# Fitting an antibody to a hemerythrin-like protein

A lone tryptophan sits on a helix of our target, a hemerythrin-like domain-containing protein from Nocardia. It shares the site with leucines, an arginine, several glutamates and a short loop.

Target sequence: MTDRHHRNVVELLVLQHNRMRELLEEMLASVGQERRASFEEFVRWLAVHEATEAELMQGTAPGR

Starting antibody Fv: VH: QVQLVQSGAEVKKPGASVKVSCKASGYTFTDFRLHWVRQAPGQGLEWMGYINPNDGIGKYNEKFKGKATMTSDTSASTAYMELSSLRSDDTAVYYCARRSPDSGTALDYWGQGTTVTVSS VL: DIVMTQSPSTLSASVGDRVTITCKASQSLVFSLAWYQQKPGKAPKLLISDASTLQSGVPSRFSGSGSGTEFTLTISSLQPDDFATYFCQQYIILPKTFGQGTKLEIK

Modelled complex:
Amino acid sequence: MTDRHHRNVVELLVLQHNRMRELLEEMLASVGQERRASFEEFVRWLAVHEATEAELMQGTAPGR
Amino acid sequence: QVQLVQSGAEVKKPGASVKVSCKASGYTFTDFRLHWVRQAPGQGLEWMGYINPNDGIGKYNEKFKGKATMTSDTSASTAYMELSSLRSDDTAVYYCARRSPDSGTALDYWGQGTTVTVSS
Amino acid sequence: DIVMTQSPSTLSASVGDRVTITCKASQSLVFSLAWYQQKPGKAPKLLISDASTLQSGVPSRFSGSGSGTEFTLTISSLQPDDFATYFCQQYIILPKTFGQGTKLEIK
């Protein structure tokens, strides 16, 4: 159970990382409204990513 | 008012090529990627790739690499998609669509579609 | 590629009904999912992005919910104008992929 949960959260982090990388590439290749939209979406994904990392630390921390 | 107007229907023989245009108005053309999506008769939607008019670089669904070439002409606010070595299973409606300026959205404005028919 | 599976394939309902269309993904999308409406002979129209964010100009009877691998589009009180085919689409990973569609028929 704990190992499967850990693997699932790690896979989720990888998906988020891939999306964030695409948004950074989009931002760097854009100007105007698309650049702003890519940046704002990246910031939102950063918050989601931090929350997912916090979940992982709680799920794997001794004495949780 | 954002508008994407595509070129008219095309009838082609196998082995030929076709170039579909998508003229944008109502927004700054270089600010947004334009995507291409196809819909074969009676079928669902299939993402083909996009062109970034800001730098002229496209990104393709692997399925369509070598088949499709996506370009743009910023002076005409027009995107193009050329399909080469046409086969009968390339018969479809081809749409251009704009990447949404709202974060997290896929495609907010679509062209009317261009029907490409490949028949011998 | 992420496979998107919609259910049902065809749905028949009456004006005023509450209807629900389901989209299941082969991998987690977190919330990177859009819903489109397509009427015969017309291009798709974006209804919902990020699983639940309603596009400007879309009637409030449309709503989206879900996260991860299961998502729903709900029409709270079906109107005659809602006769169409509905598609979900993921944008978490390229290539972007669409569900096969759900045809909503109004009796």

Every structure and outcome here is a model's prediction, plausible but untested by experiment. Antibody residues carry H: or L: for the heavy or light chain, numbered sequentially along each, and target residues have no prefix.

At the start, H:R33 and H:R99 paired with target glutamates, while light-chain loops rested against L15, R19 and W45. Each candidate was built from, and compared with, the best design so far: the baseline.

## R to K at H:99

Swapping R to K at position H:99 gave a large predicted loss. The arginine had formed salt bridges with E26, E34 and E41, whereas the lysine version could not be placed reliably. Lysine keeps the charge, so arginine's broad, hydrogen-bonding tip probably mattered too.

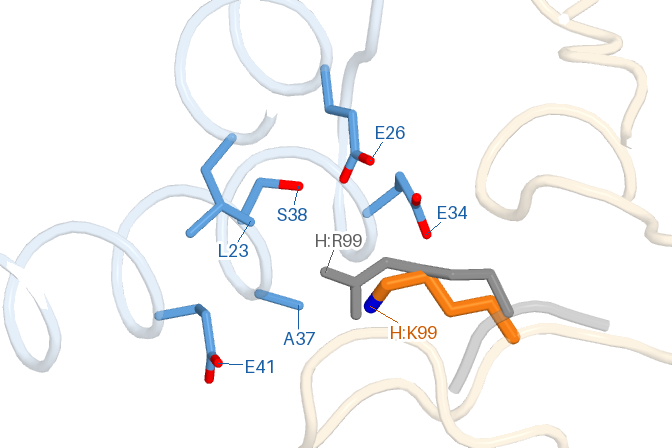
R (gray) to K (orange) at position H:99, with target residues including E26, E34 and E41 in blue. Only one of the repeated predictions is pictured each time, with dashes for its possible hydrogen bonds; the discussion ignores those that don't recur across predictions.

## D to Y at H:55, S to Y at H:103, V to M at L:30

Together, D to Y at position H:55, S to Y at H:103 and V to M at L:30 were strongly disfavored by the calculation. L:V30 had leaned on W45, H:D55 had grazed A29, and H:S103 had lacked a regular partner. No dependable complex emerged to show which swap hurt.

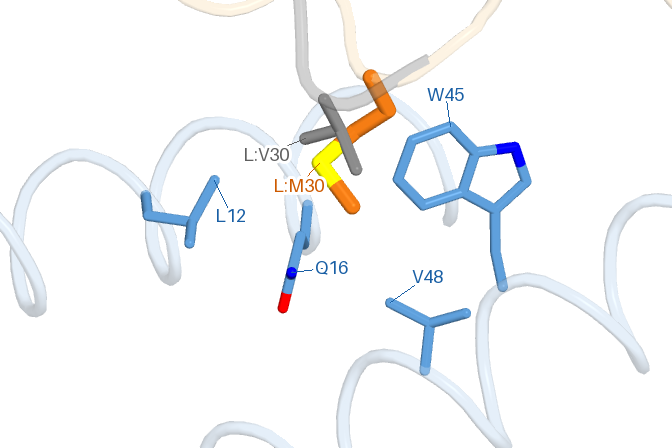
V to M at position L:30, near L12, Q16, W45 and V48.

## R to Y at H:99

With R to Y at position H:99, the antibody was predicted to bind far worse. Its placement became uncertain. Tyrosine can donate a hydrogen bond but is neutral, so it presumably could not replace the salt bridges to the glutamates.

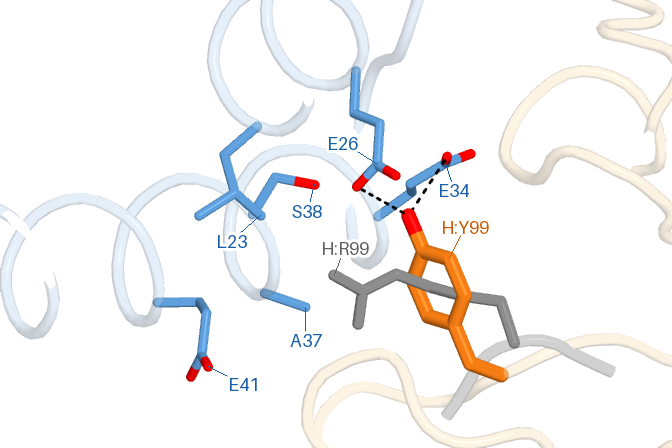
R to Y at position H:99, among E26, E34 and E41.

## R to L at H:33, S to H at H:103, L to Y at L:29

Combining R to L at position H:33, S to H at H:103 and L to Y at L:29 was predicted to be very harmful. The model settled on no clear arrangement. Losing H:R33's salt bridges to E26 and E34 is a plausible cause, since the other positions had made little contact, but that swap was not isolated.

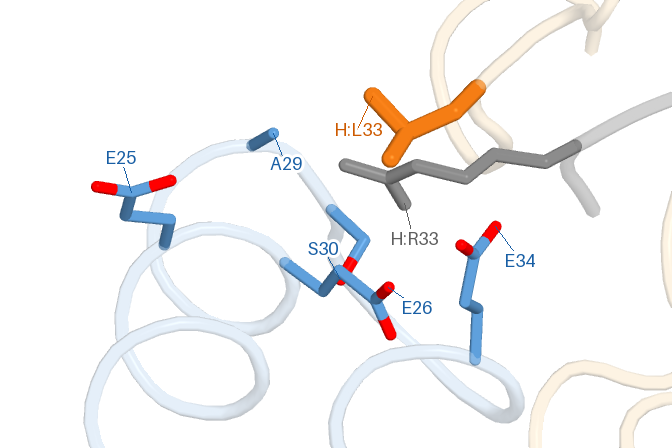
R to L at position H:33, beside E26, S30 and E34.

## L to N at L:94

Changing L to N at position L:94 was predicted to be harmless but no improvement, so the baseline stayed. Leucine had rested against E22, which asparagine only brushed. L:K96 gained a salt bridge to E22 while nearing the positive R19; H:R33 lost its hydrogen bond to S30, and L:F31 its contact with V48. These shifts may have cancelled out.

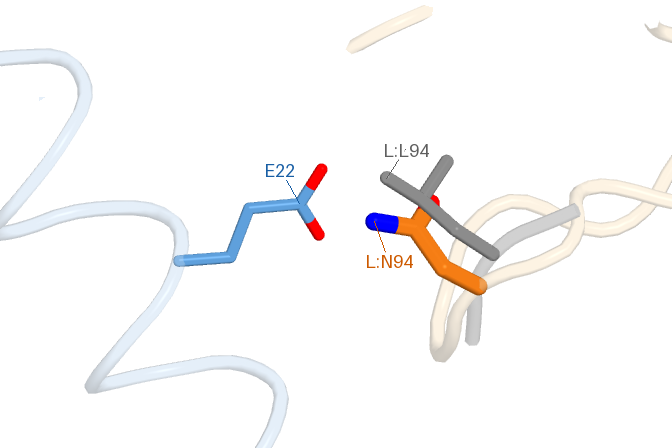
L to N at position L:94, next to E22.

## D to K at H:31, S to R at H:103, L to R at L:94

A large predicted loss followed D to K at position H:31, S to R at H:103 and L to R at L:94. H:D31 had skimmed the stretch from V31 to E34, and L:L94 had touched E22. The new residues could not be located with confidence. Simply adding positive charge was apparently not enough for this acidic site.

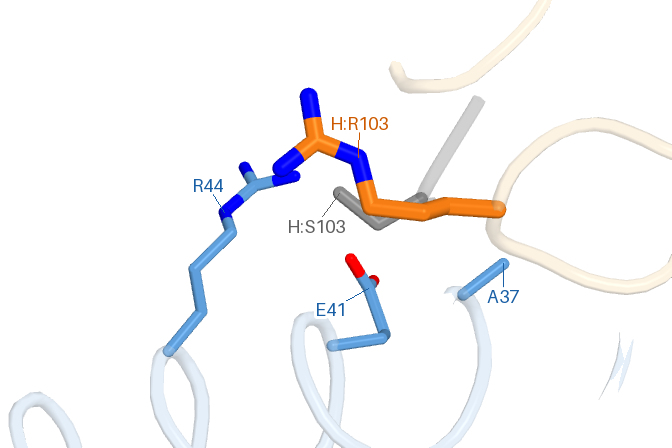
S to R at position H:103, with A37, E41 and R44.

## V to F at L:30

The swap of V to F at position L:30 was favored by the calculation and became the baseline. Valine had reached only W45, while phenylalanine also met L12, L15 and Q16. Its larger ring probably covered this mostly nonpolar patch more fully. Elsewhere, H:K59 gained a salt bridge to E25, and L:F31 left V48.

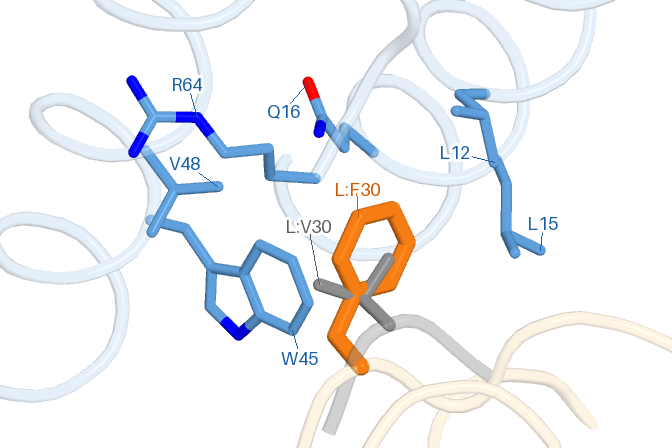
V to F at position L:30, with L12, L15, Q16 and W45.

## G to F at H:104, F to D at L:31, Y to I at L:91

The candidate carrying G to F at position H:104, F to D at L:31 and Y to I at L:91 was far less likely to bind, by the model. The backbones of H:G104 and L:Y91 had hydrogen-bonded to E41 and R19 respectively, and L:F31 had lain against W45. Crowding at the glycine or charge beside the tryptophan might be responsible, but there was no trustworthy structure to check.

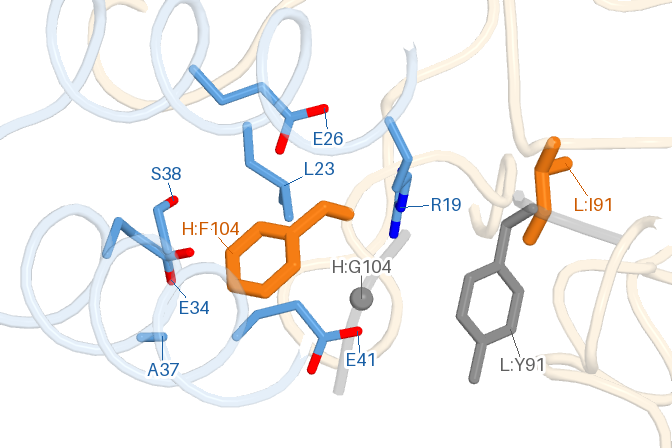
G to F at position H:104 and Y to I at L:91, with R19, S38 and E41.

## R to Y at H:33, F to D at L:30, S to L at L:32

The calculation heavily disfavored R to Y at position H:33 with F to D at L:30 and S to L at L:32. No convincing fit remained. L:S32 had been marginal, but the other swaps removed a partner for E26 and E34 and put an acid at the nonpolar patch. Either could have been costly.

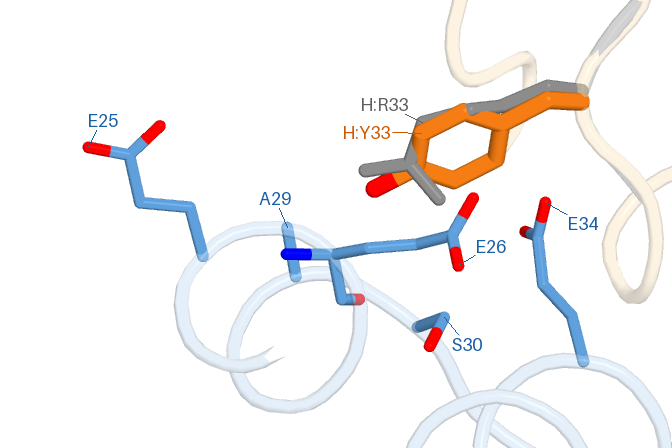
R to Y at position H:33, overlaid on the earlier design's pose near E26 and E34.

## F to L at L:31

On its own, F to L at position L:31 was predicted to bind worse. Phenylalanine had pressed against W45, while leucine kept no lasting contact. The smaller side chain likely fell short of the tryptophan.

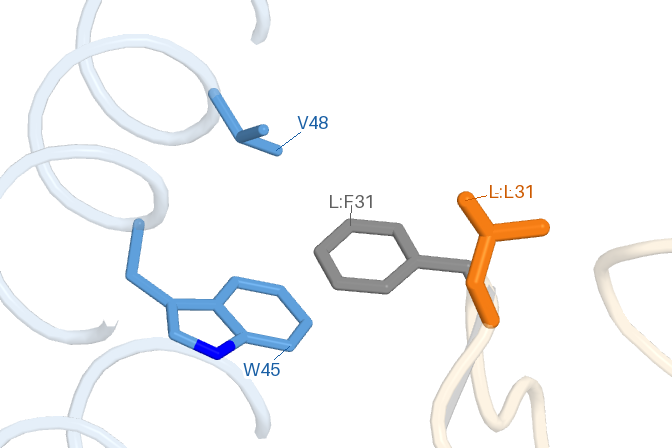
F to L at position L:31, beside W45 and V48.

## P to Y at H:101, I to W at L:92

Pairing P to Y at position H:101 with I to W at L:92 produced a steep predicted loss. Proline had sat against Q33, and isoleucine against L15, R19 and W45. The aromatic replacements may have been too bulky, or the loop may have needed proline's stiffness; the modelled complex was too uncertain to tell.

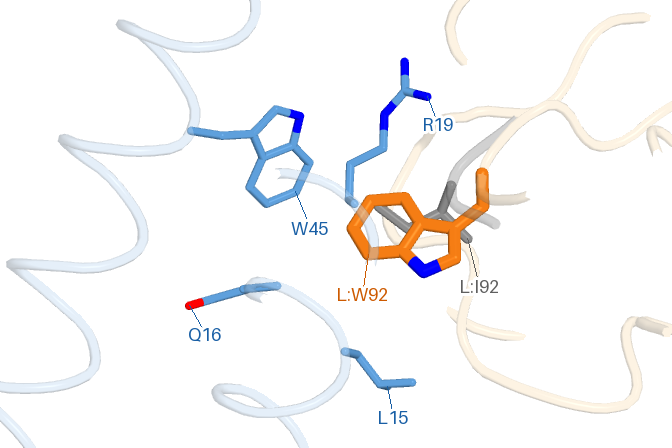
I to W at position L:92, among L15, Q16, R19 and W45.

## R to H at H:99

Swapping R to H at position H:99 was predicted to be severely harmful. The baseline's arginine had bridged to E26 and E34, and without it the model found no reliable docking. Histidine is shorter and mostly neutral, probably a poor match for those acids.

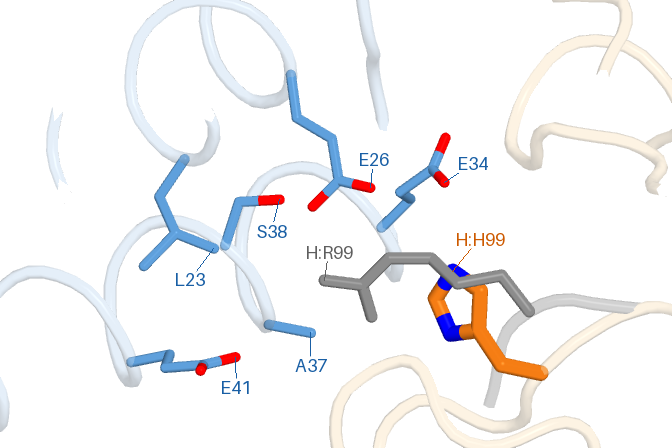
R to H at position H:99, laid onto the earlier design's pose with E26, E34 and E41.

## T to G at H:30, N to D at H:52, L to D at L:94

With T to G at position H:30, N to D at H:52 and L to D at L:94, predicted binding was far worse. H:N52 had hydrogen-bonded to A29's backbone, L:L94 had met E22, and H:T30 had just reached V31. The new geometry was unresolved, though repulsion between the added acids and the target's glutamates is a reasonable guess.

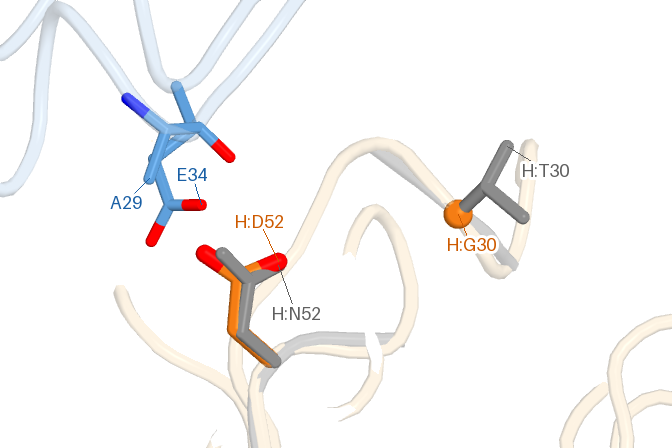
N to D at position H:52 and T to G at H:30, superimposed on the earlier design's pose with A29 and E34.

## D to E at H:31, R to V at H:33

Changing D to E at position H:31 and R to V at H:33 was sharply disfavored by the calculation. The antibody had no well-defined placement. H:D31 had made only glancing contact, so suspicion falls on losing H:R33's salt bridges, although the pair cannot prove it.

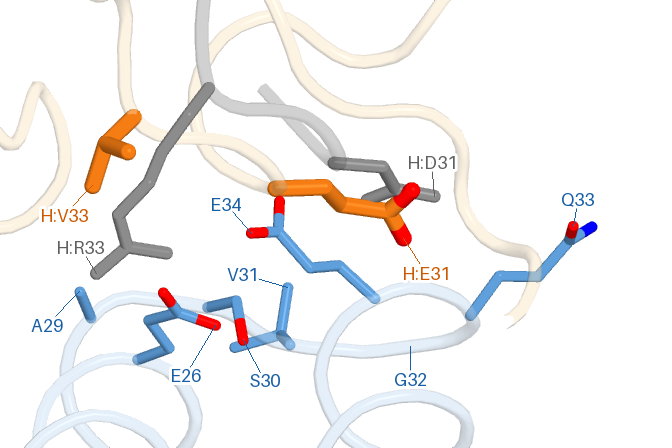
D to E at position H:31 and R to V at H:33, with E26, V31, Q33 and E34.

## Y to W at L:91, I to L at L:93

Swapping Y to W at position L:91 and I to L at L:93 brought a large predicted gain, and both entered the baseline. L:W91 kept the backbone hydrogen bond to R19, while L:L93 touched N18 as well as L15. H:R99 and H:T105 gained hydrogen bonds to S38 and E41 respectively, although H:R99 neared the positive R19 and L:L94 eased off E22. The interface may have settled more snugly, but these modest changes do not fully explain the gain.

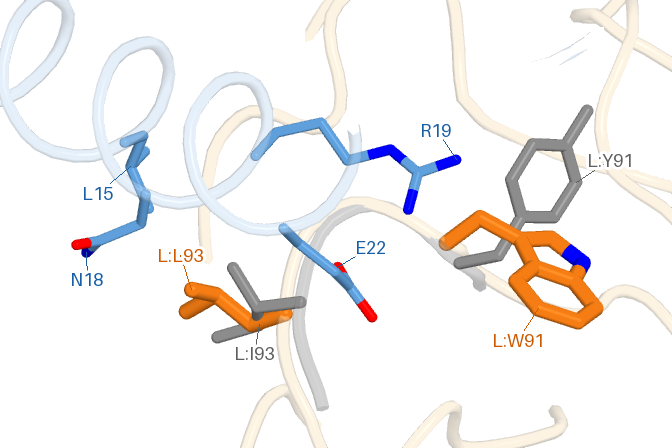
Y to W at position L:91 and I to L at L:93, with L15, N18, R19 and E22.

## D to E at H:31, I to L at L:92, L to R at L:94

The combination of D to E at position H:31, I to L at L:92 and L to R at L:94 was predicted to be helpful and was carried forward. The longer H:E31 lay against V31 and G32 and hydrogen-bonded to Q33 and, backbone to backbone, E34. L:L92 added L15 to its contacts with R19 and W45. Where leucine had only grazed E22, L:R94 formed salt bridges with E22, E25 and E26.

H:R99 let go of E26 and S38, while H:Y50 and H:R33 gained hydrogen bonds to E26. Both H:E31 and L:R94 had appeared in disfavored candidates, a reminder that a group's result is no verdict on each member.

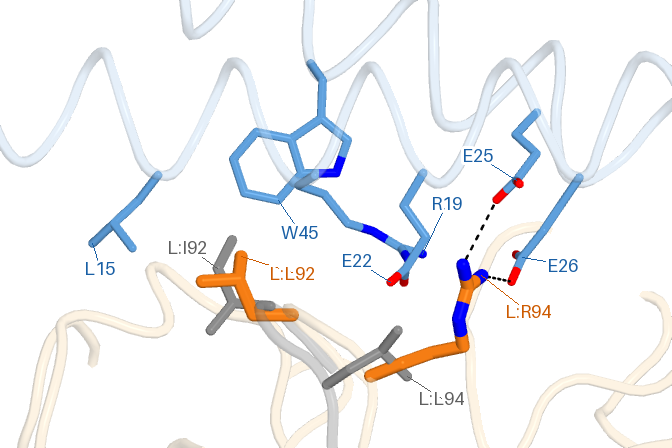
I to L at position L:92 and L to R at L:94, with L15, R19, E22, E25, E26 and W45.

## F to L at L:31, on the updated baseline

This time, F to L at position L:31 left predicted binding about the same, and the baseline kept phenylalanine. The ring had already lost its hold on W45, and leucine found no partner either, so there was probably little to lose. Elsewhere, H:P101 regained contact with Q33.

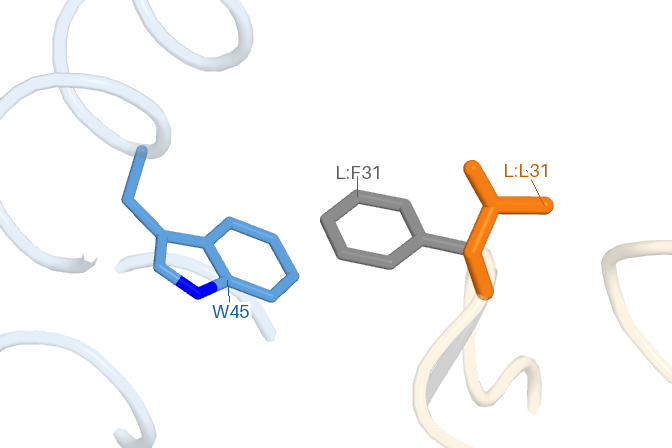
F to L at position L:31, shown with W45.

## R to H at H:99, L to E at L:93, K to E at L:96

Introducing R to H at position H:99, L to E at L:93 and K to E at L:96 made the antibody much less likely to bind, by the model. Histidine still touched E34 but formed no salt bridge. L:E96 lost lysine's pairing with E22, and L:E93 met L15 in place of N18 and R19. Stripping positive partners from an acidic surface likely contributed, as may the lost hydrogen bond between H:E31 and Q33's side chain.

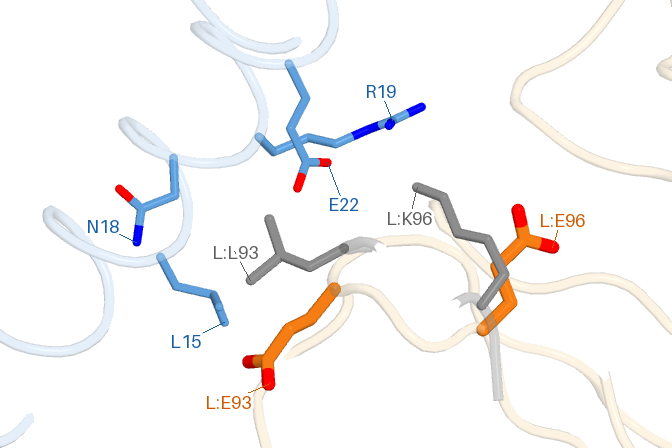
L to E at position L:93 and K to E at L:96, with L15, N18, R19 and E22.

## What this target wants

The best design combined H:E31, L:F30, L:W91, L:L92, L:L93 and L:R94, and was predicted to bind far better than the start, with a confidently modelled interface.

Final sequence: VH: QVQLVQSGAEVKKPGASVKVSCKASGYTFTEFRLHWVRQAPGQGLEWMGYINPNDGIGKYNEKFKGKATMTSDTSASTAYMELSSLRSDDTAVYYCARRSPDSGTALDYWGQGTTVTVSS VL: DIVMTQSPSTLSASVGDRVTITCKASQSLFFSLAWYQQKPGKAPKLLISDASTLQSGVPSRFSGSGSGTEFTLTISSLQPDDFATYFCQQWLLRPKTFGQGTKLEIK

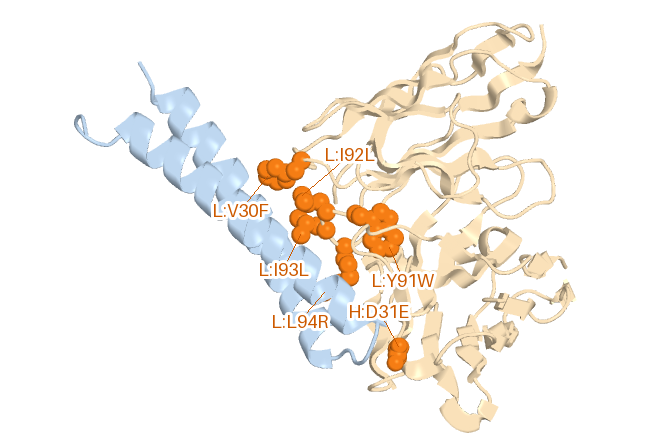
The final complex, with the target pale blue, the binder pale orange and side chains that differ from the start as orange spheres.

The predictions favor well-placed positive charge facing the glutamates. H:99 needs arginine, since even lysine was strongly disfavored. H:R33 looks important too, although it was only replaced alongside other swaps. L:R94, L:K96 and H:K59 extend the network across E22, E25 and E26.

Around L15, R19 and W45, they favor fitted nonpolar side chains: phenylalanine at L:30 and, on the evidence of grouped swaps, tryptophan at L:91 and leucines at L:92 and L:93. In and around the target's loop, they favor hydrogen-bonding partners such as H:E31, H:N52 and H:N54.

The model argues against removing either interface arginine of the heavy chain, or shrinking a ring while it rests on W45. Less certainly, because these swaps came in groups, it argues against acids in the light-chain contact loops and bulky additions at H:101, H:103, H:104 or L:92.